The binder covers a mostly β-strand surface of a phage tail tube protein from Hyphomicrobiales, taking in nearby loops and the end of a helix. Exposed nonpolar side chains lie across this surface, with acidic and basic ones around them.

Target sequence: MAGKDFGGQIRLRLSNGTSLSLRGTMTLKTTGRVVEAIRNQDGSIDRVSTLAPYGWEITCKDDGQDFEALLKADRFDATFIEDDNGKSHYYTRAFFVGDTSINRMNGEVSGLGGAAETYKSKG

The starting design, a helical minibinder of 71 residues: SLKYKYRKAIANIPDSYVQLLLYYALFWPENLSEGTIRQIRRKIRREAKDKPKVLKKAMDLFDEMVKDLRQ

Folding the sequences together gives this model.
């Protein structure tokens, strides 16, 4: 499934109405729970679970959007829409960070990372 | 692991968005350029500007965590 829609479009909508046209495969960093066993001095075992946030790394088309404003924005909700099947990915309480760079040869903006607290899909 | 060292400290910060910012740094340290570090600091300051104890705790923790993660 990943990469089969390589030339297809995924659109990103923010709660303020801003839209981005994504390029290539969107990388979703899934929530990973790491359960590790720790042996205590008395011989007992503790278990520790670490919750990871929902994250992404995206590349998008440079259509003149204000990427500095996106990086500065406070928390927002984000929807990723896959054009070919209409499936939506909903993220809440999200942010963008990163050192964005523009590749003048292909008109792409890269280095746009982010994370969110919750995720749901509809499709 | 560093995830063990910092997990409980982050969970004790009483602001879920500040926790998210700190968890981002903990789980994706490969993304921590100087620019990204500045952006995360700015977001923490903005979120916690009216909560000085939360702000100090979060910034001290973030600075310590970044130092460890870059080693």
């Amino acid at each position: 499934m990943a990469g089969k829609d390589f030339g297809g479009q995924i659109r990103l909508r923010l709660s303020n109405g801003t839209s981005l046209s994504l390029r290539g495969t969107m990388t979703l960093k899934t929530t990973g729970r790491v359960v590790e066993a720790i042996r205590n001095q008395d011989g007992s075992i503790d278990r520790v679970s670490t919750l990871a946030p929902y994250g992404w790394e995206i590349t998008c088309k440079d259509d003149g959007q204000d990427f500095e404003a996106l990086l500065k924005a406070d928390r927002f909700d984000a929807t990723f829409i896959e054009d070919d099947n209409g499936k939506s990915h909903y993220y809440t309480r999200a942010f963008f960070v990163g050192d964005t760079s523009i590749n003048r040869m292909n008109g792409e903006v890269s280095g746009l990372g982010g994370a969110a607290e919750t995720y749901k899909s509809k499709g | 692991s560093l995830k063990y060292k910092y997990r409980k400290a982050i969970a004790n910060i009483p602001d879920s968005y500040v926790q998210l910012l700190l968890y981002y740094a903990l789980f994706w340290p490969e993304n921590l350029s100087e620019g990204t570090i500045r952006q995360i600091r700015r977001k923490i300051r903005r979120e916690a500007k009216d909560k000085p104890k939360v702000l100090k705790k979060a910034m001290d923790l973030f600075d310590e965590m970044v130092k460890d993660l870059r080693q």

All structures and binding changes here come from a computational assessment of predicted interfaces, and none is measured.

The first mutant carries F27W and S33A. The binder's Phe27, on helix 2, rests against target Thr50, Ala52 and Pro53, while its loop residue Ser33 hydrogen-bonds to target Asp99. Within the binder, these changes decrease its predicted affinity for the target. Trp27 adds contact with target Val34 and Leu51, bonding to the latter's backbone, but Ala33 only grazes Asp99. Binder Tyr4 and Ser16 also lose their contacts with target Glu36 and Glu117, respectively. These losses may outweigh what the larger ring adds.

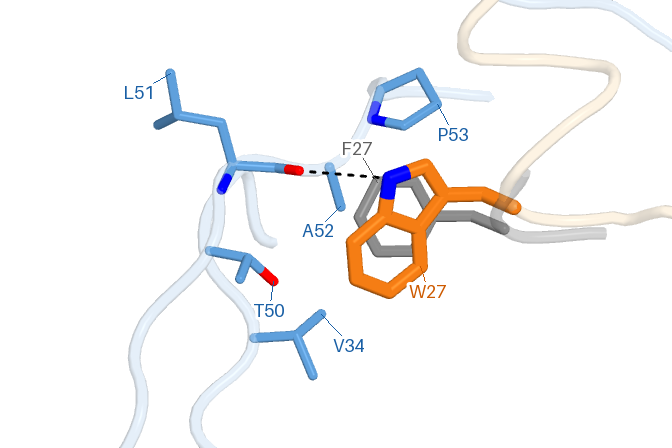
F27W beside target Val34 and Thr50 to Pro53, with the old side chain gray, the new one orange and target residues blue. Only one of the repeated predictions is pictured each time, with dashes for its possible hydrogen bonds; only those that persist from model to model count as bonds in the text.

Again from the starting design, S33N and Q39N replace the serine bonded to target Asp99 and a helix 3 glutamine that lies against target Val97 and bonds to the Gly98 backbone. Expected effect on affinity: detrimental. The mutant cannot be placed reliably on the target. Both positions stay polar, so their hydrogen bonds may depend on side-chain length.

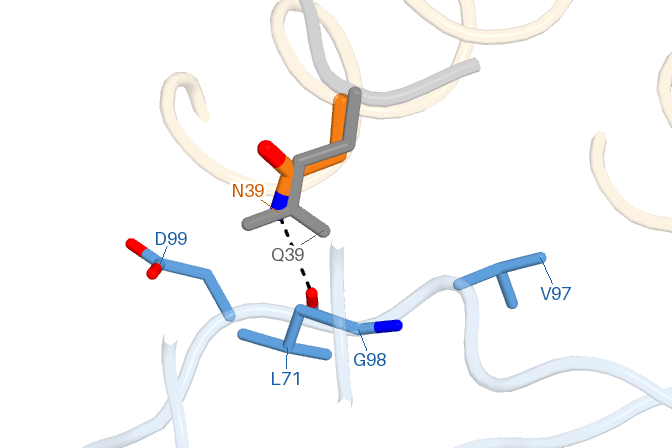
Q39N with target Leu71, Val97, Gly98 and Asp99.

K3R and Y4Q alter helix 1, where Lys3 has no lasting target contact and Tyr4 leans on target Glu36 and Ile38. This form of the binder is predicted to grip the target more tightly, and becomes the best design so far. Arg3 finds no stable partner and Gln4 only brushes Glu36, so the contacts do not explain the gain.

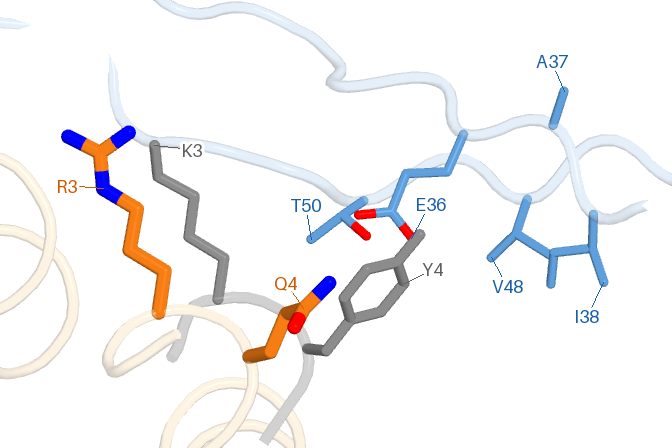
Y4Q and K3R with target Glu36, Ile38, Val48 and Thr50.

K43L replaces a helix 3 lysine that hydrogen-bonds to the backbone of target Leu71 and Ala73, forms a salt bridge with Asp74 and lies across Phe95 and Val97. Introduced into this binder, it is a large setback for predicted binding, and no dependable bound structure emerges. Leucine offers hydrocarbon but no charged amine, so losing those polar bonds is the likely cause.

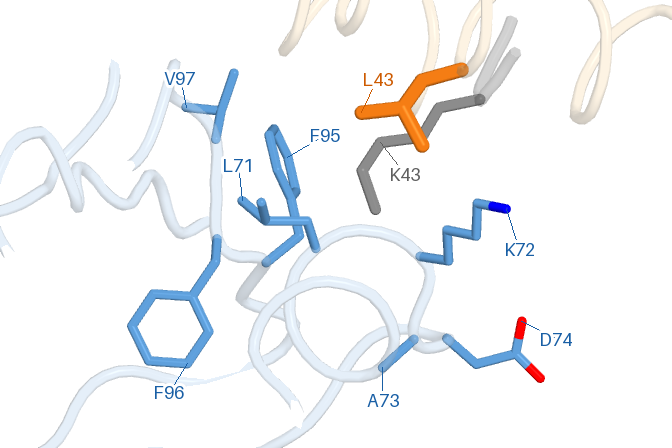
K43L among target Leu71 to Asp74 and Phe95 to Val97.

L20T changes a helix 2 leucine that touches target Pro53, Phe95, Ala115, Ala116 and Glu117. The computed verdict is a gain, and L20T joins the best design so far. Thr20 keeps Phe95 and Ala116, while binder Tyr17 now reaches target Arg93 and binder Phe27 reaches target Val34. The shorter, branched side chain may let the helix settle better while still offering a methyl group for packing.

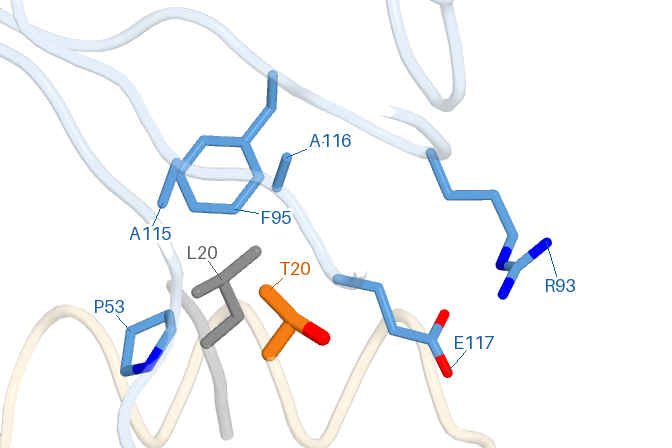
L20T with target Pro53, Arg93, Phe95 and Ala115 to Glu117.

R3K restores lysine where binder Arg3 now skims target Val34 and Glu36, and Q39K replaces the glutamine that meets target Val97 and the Gly98 backbone. Together, the changes sharply decrease the binder's modelled affinity, leaving its position uncertain. Q39K is the likelier cause, since it puts a charge where a neutral amide bonds to the backbone, but it is not tested alone.

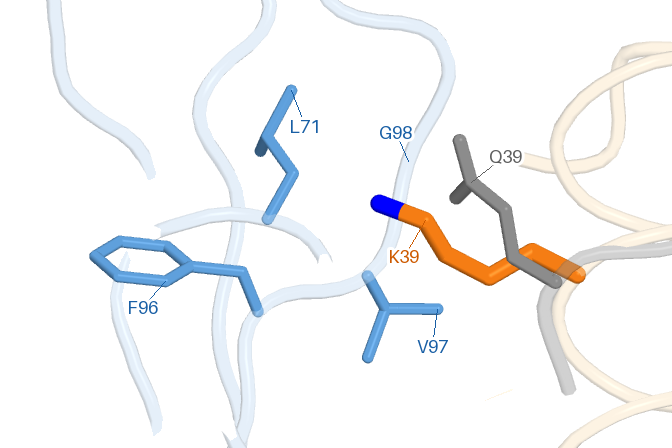
Q39K near target Leu71, Phe96, Val97 and Gly98.

Y17K comes paired with K43I. Binder Tyr17, on helix 2, touches target Asp74, Arg75, Arg93 and Phe95, bonding to Asp74 and the Arg75 backbone; binder Lys43 holds target Leu71, Ala73 and Asp74. Predicted effect on affinity: strongly detrimental. There is no trustworthy complex to inspect. Isoleucine lacks the amine of Lys43, and Lys17 could be repelled by the target's arginines, so either edit may contribute.

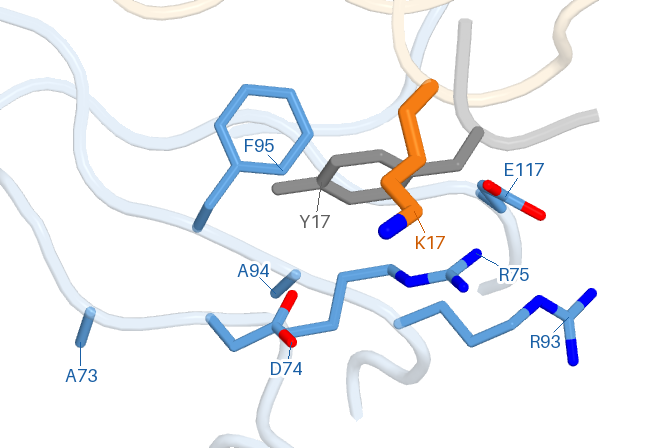
Y17K with target Asp74, Arg75, Arg93 and Phe95.

L21F and F27E both fall on helix 2, where Leu21 touches target Phe95 and Phe27 covers target Val34, Leu51, Ala52 and Pro53. This form is expected to grip the target far less tightly, and its binding geometry is unresolved. The larger residue at 21 might crowd Phe95, or the glutamate might pay to shed water against a nonpolar patch.

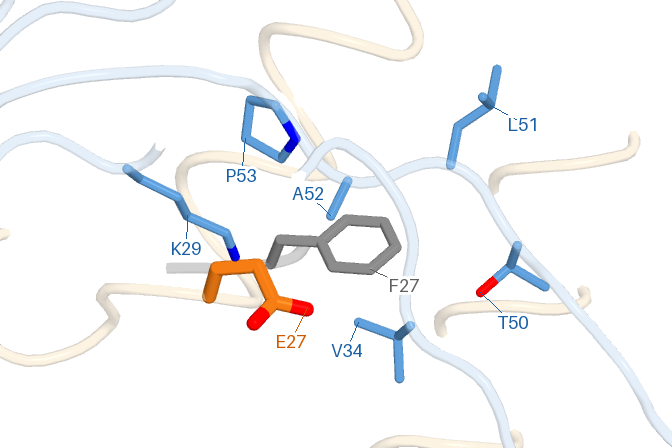
F27E with target Lys29, Val34 and Thr50 to Pro53.

S33H and K43L replace the serine bonded to target Asp99 and the lysine bonded to target Leu71, Ala73 and Asp74. In this binder, the pair is a large setback for computed binding, with no convincing docked arrangement. K43L alone does similar damage in the earlier design, so little can be learned about His33.

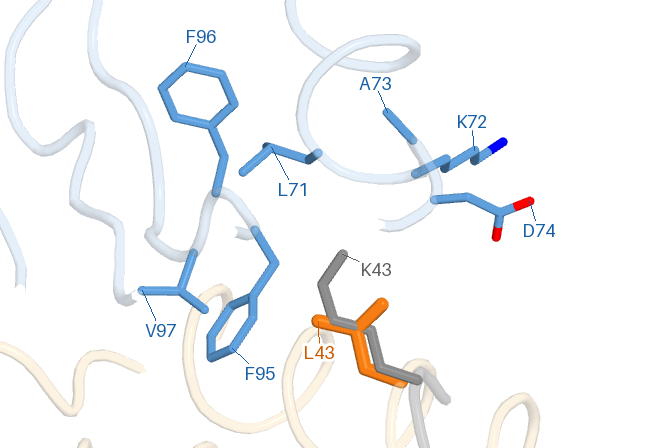
K43L with target Leu71, Ala73, Asp74, Phe95 and Val97.

T20N changes the binder threonine that sits against target Phe95 and Ala116. Predicted verdict: a large loss. Asn20 makes only glancing contact with target Pro53, Phe95, Ala116 and Glu117, although binder Lys43 gains a bond to the target's Phe96 backbone. Leucine and threonine both bring nonpolar surface to this spot, and an amide probably cannot stand in for it.

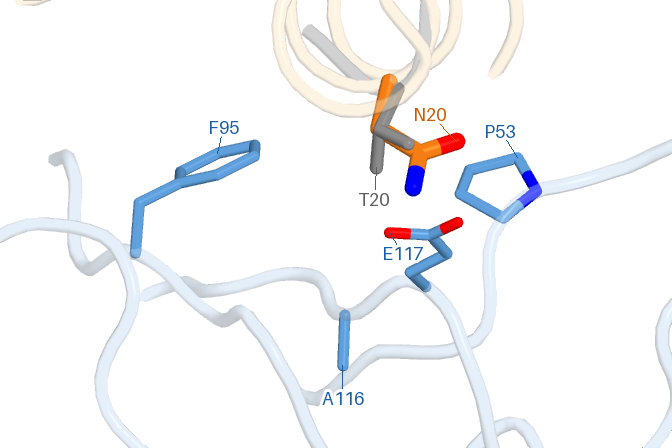
T20N facing target Pro53, Phe95, Ala116 and Glu117.

T36V swaps a hydroxyl for a methyl on a helix 3 residue touching target Val97. The change does not appreciably alter the binder's predicted affinity, and is not kept. Val36 touches target Val97 and Gly98, binder Arg42 meets target Lys72, and binder Lys43 bonds to the target's Phe96 backbone. Binder Tyr17, however, loses its bonds to target Asp74 and Arg75, which may cancel those gains.

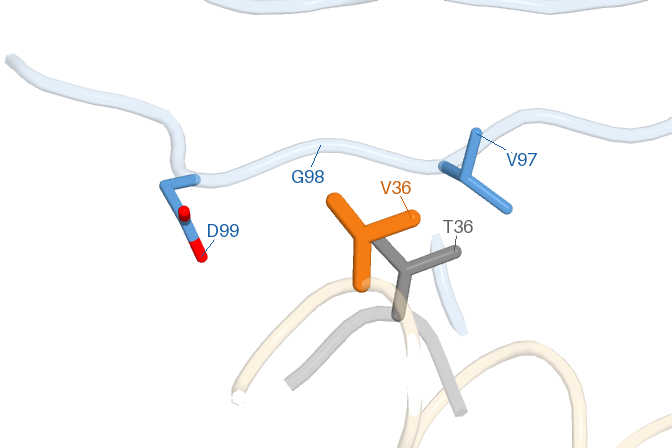
T36V beside target Val97, Gly98 and Asp99.

E47M replaces the helix 3 glutamate that forms a salt bridge with target Arg75. Modelled effect on affinity: strongly detrimental. Met47 scarcely reaches target Asp74, and binder Tyr17 loses its bonds to target Asp74 and Arg75 and its contact with Arg93. Binder Thr36, Ile40 and Lys43 gain contacts with target Asp99, Val97 and Phe96, respectively, without making up the difference. The charge pair probably matters in itself and may also steady Arg75 beside Tyr17.

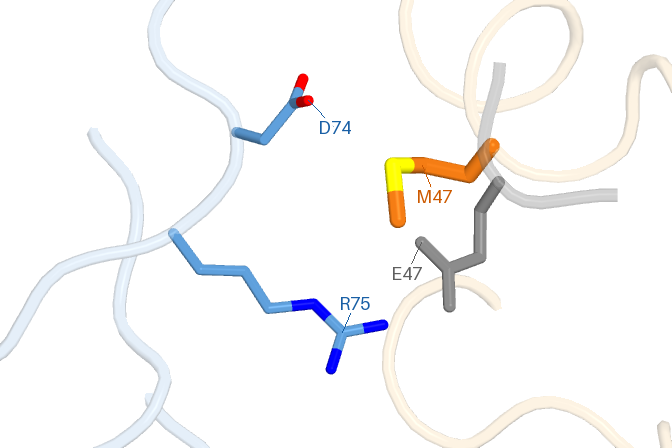
E47M with target Asp74 and Arg75.

S1D and Y24H change the binder's N-terminal serine, which just reaches target Glu36, and a helix 2 tyrosine lying over target Phe95, Val97 and Gly114. This form is predicted to grip the target far less tightly, and it cannot be positioned with any certainty. Histidine may cover the nonpolar patch poorly, and aspartate may repel Glu36; the two effects cannot be separated.

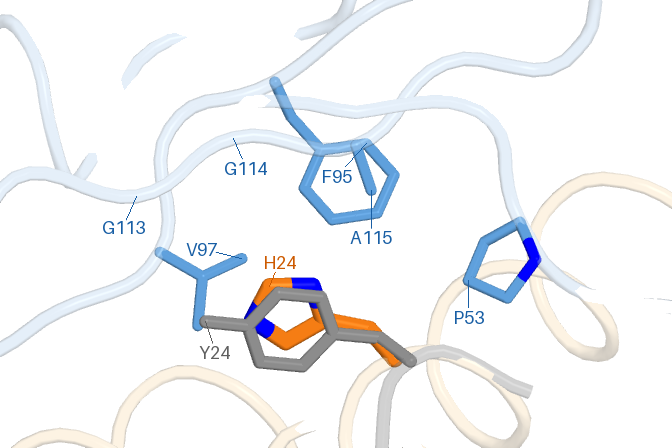
Y24H with target Pro53, Phe95, Val97 and Gly114.

S1F puts an aromatic ring in place of that same serine, at the fringe of target Glu36. Introduced into this binder, it is a setback for expected binding. Phe1 has no consistent contact with the target, and binder Phe27 loses touch with target Val34. The ring seems to find no nonpolar partner here.

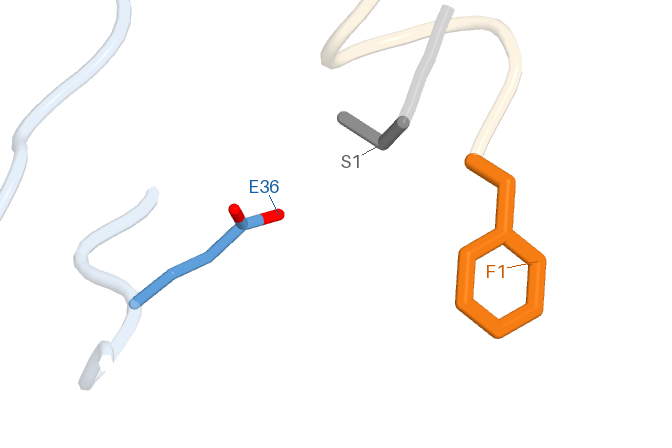
S1F with target Glu36.

The next mutant combines W28N and K56R. Binder Trp28, in the loop after helix 2, rests on target Lys29, Pro53 and Gly55, while Lys56, on helix 4, has no regular target contact. Computed verdict: a gain, and both edits enter the best design so far. Asn28 hydrogen-bonds to target Lys29, binder Gln4 to target Glu36, and the backbone of binder Tyr17 to target Glu117, though binder Tyr24 leaves target Gly114. A small hydrogen-bond acceptor plausibly suits Lys29 better than a bulky ring, but a contribution from Arg56 cannot be excluded.

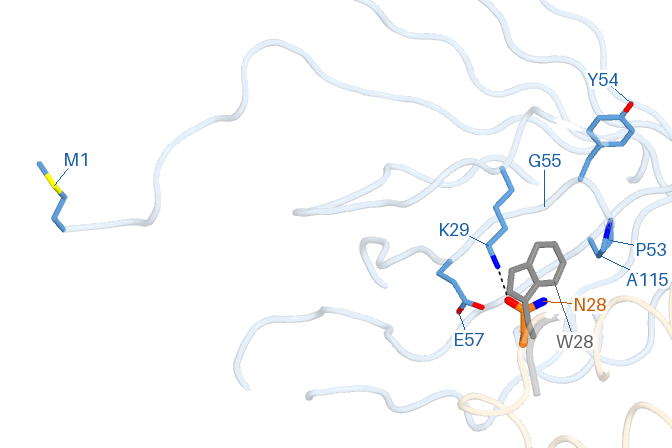
W28N with target Lys29, Pro53, Gly55 and Glu57.

V18I enlarges a helix 2 valine that makes no sustained contact with the target. Within the binder, the change decreases its computed affinity. Ile18 does not engage the target either, so the contacts leave this result unexplained.

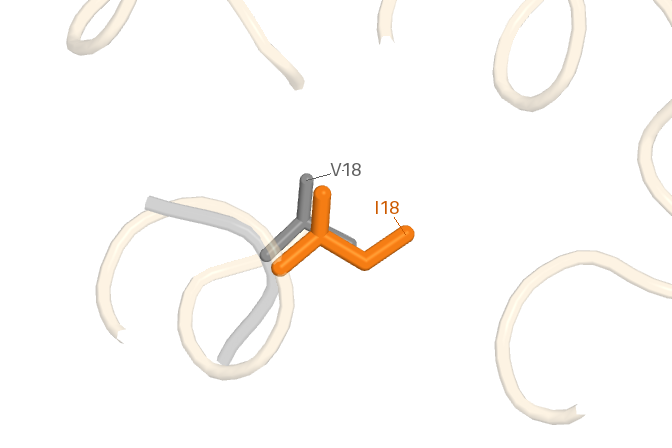
V18I, with no target residue near enough to draw.

G35N and T36V sit together on helix 3, where Gly35 grazes target Asp99 and Thr36 touches target Val97. Effect on affinity: essentially none expected, and neither edit is kept. Asn35 bonds to Asp99 and Val36 meets target Gly98. As with T36V alone, binder Arg42 and Lys43 gain contacts with target Lys72 and Phe96, while binder Tyr17 loses its bonds to target Asp74 and Arg75. The exchange again appears about even.

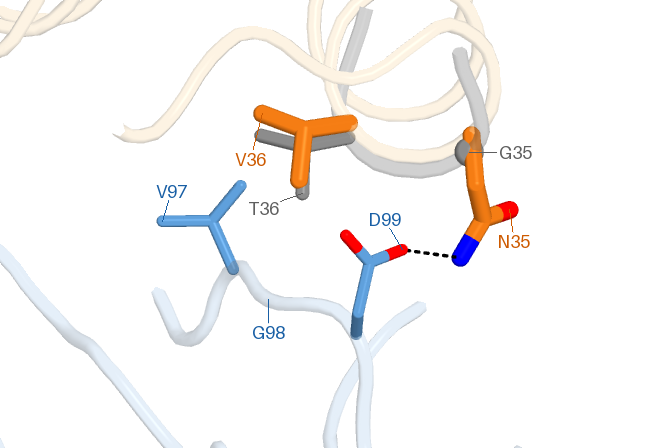
T36V and G35N beside target Val97, Gly98 and Asp99.

F27A and N31K replace the binder ring that spans target Val34 and Thr50 to Pro53, and a loop asparagine bonded to target Glu57. This form is predicted to grip the target about as tightly, and is not carried forward. Ala27 hardly reaches Pro53, and Lys31 forms a salt bridge with Glu57 while approaching the like charge of target Lys29. Binder Gln4, Thr20 and Thr36 lose contacts with target Glu36, Ala116 and Val97, respectively. The salt bridge may offset these losses, or the ring may contribute less than its footprint suggests.

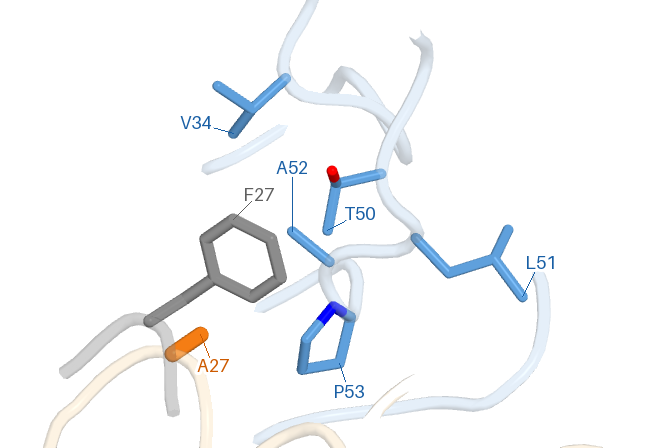
F27A with target Val34 and Thr50 to Pro53.

The best design overall carries K3R, Y4Q, L20T, W28N and K56R. It is predicted to bind far better than the starting design, and its interface is modelled with confidence.

Final sequence: SLRQKYRKAIANIPDSYVQTLLYYALFNPENLSEGTIRQIRRKIRREAKDKPKVLRKAMDLFDEMVKDLRQ

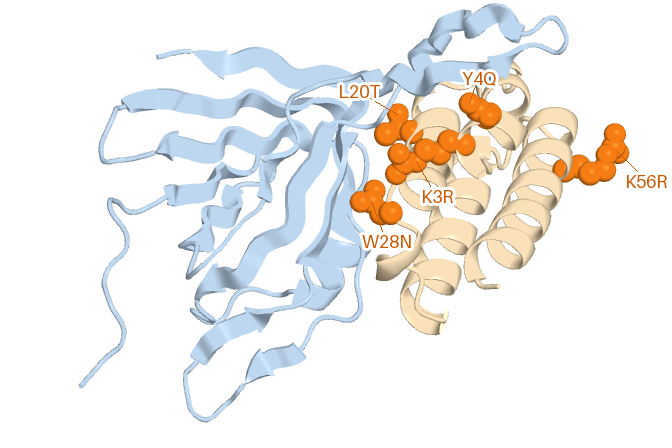
The whole final complex, with the target pale blue, the binder pale orange and side chains that differ from the start as orange spheres.

The predictions favor a binder that covers target Phe95 and Val97 with nonpolar surface and matches the polar groups beside them. The clearest requirements are on helix 3: lysine at 43 for target Asp74 and the Leu71 and Ala73 backbone, and glutamate at 47 for target Arg75. On helix 2, position 20 does best with a compact side chain that can still pack, threonine ranking above leucine and far above asparagine. Binder Tyr17, Leu21 and Tyr24 around target Phe95, and the hydrogen-bonding Ser33 and Gln39, are worth keeping, although that evidence comes only from paired edits.

Toward the edges, the predictions favor designs with amides at binder positions 4 and 28, facing target Glu36 and Lys29, though each arrives with a second edit. Position 36 accepts threonine or valine, and Phe27 can give way to alanine when Lys31 accompanies it. The changes to avoid are nonpolar replacements for binder Lys43 or Glu47, asparagine at 20, phenylalanine at 1, isoleucine at 18 and, less certainly, new charges at 17, 27 or 39.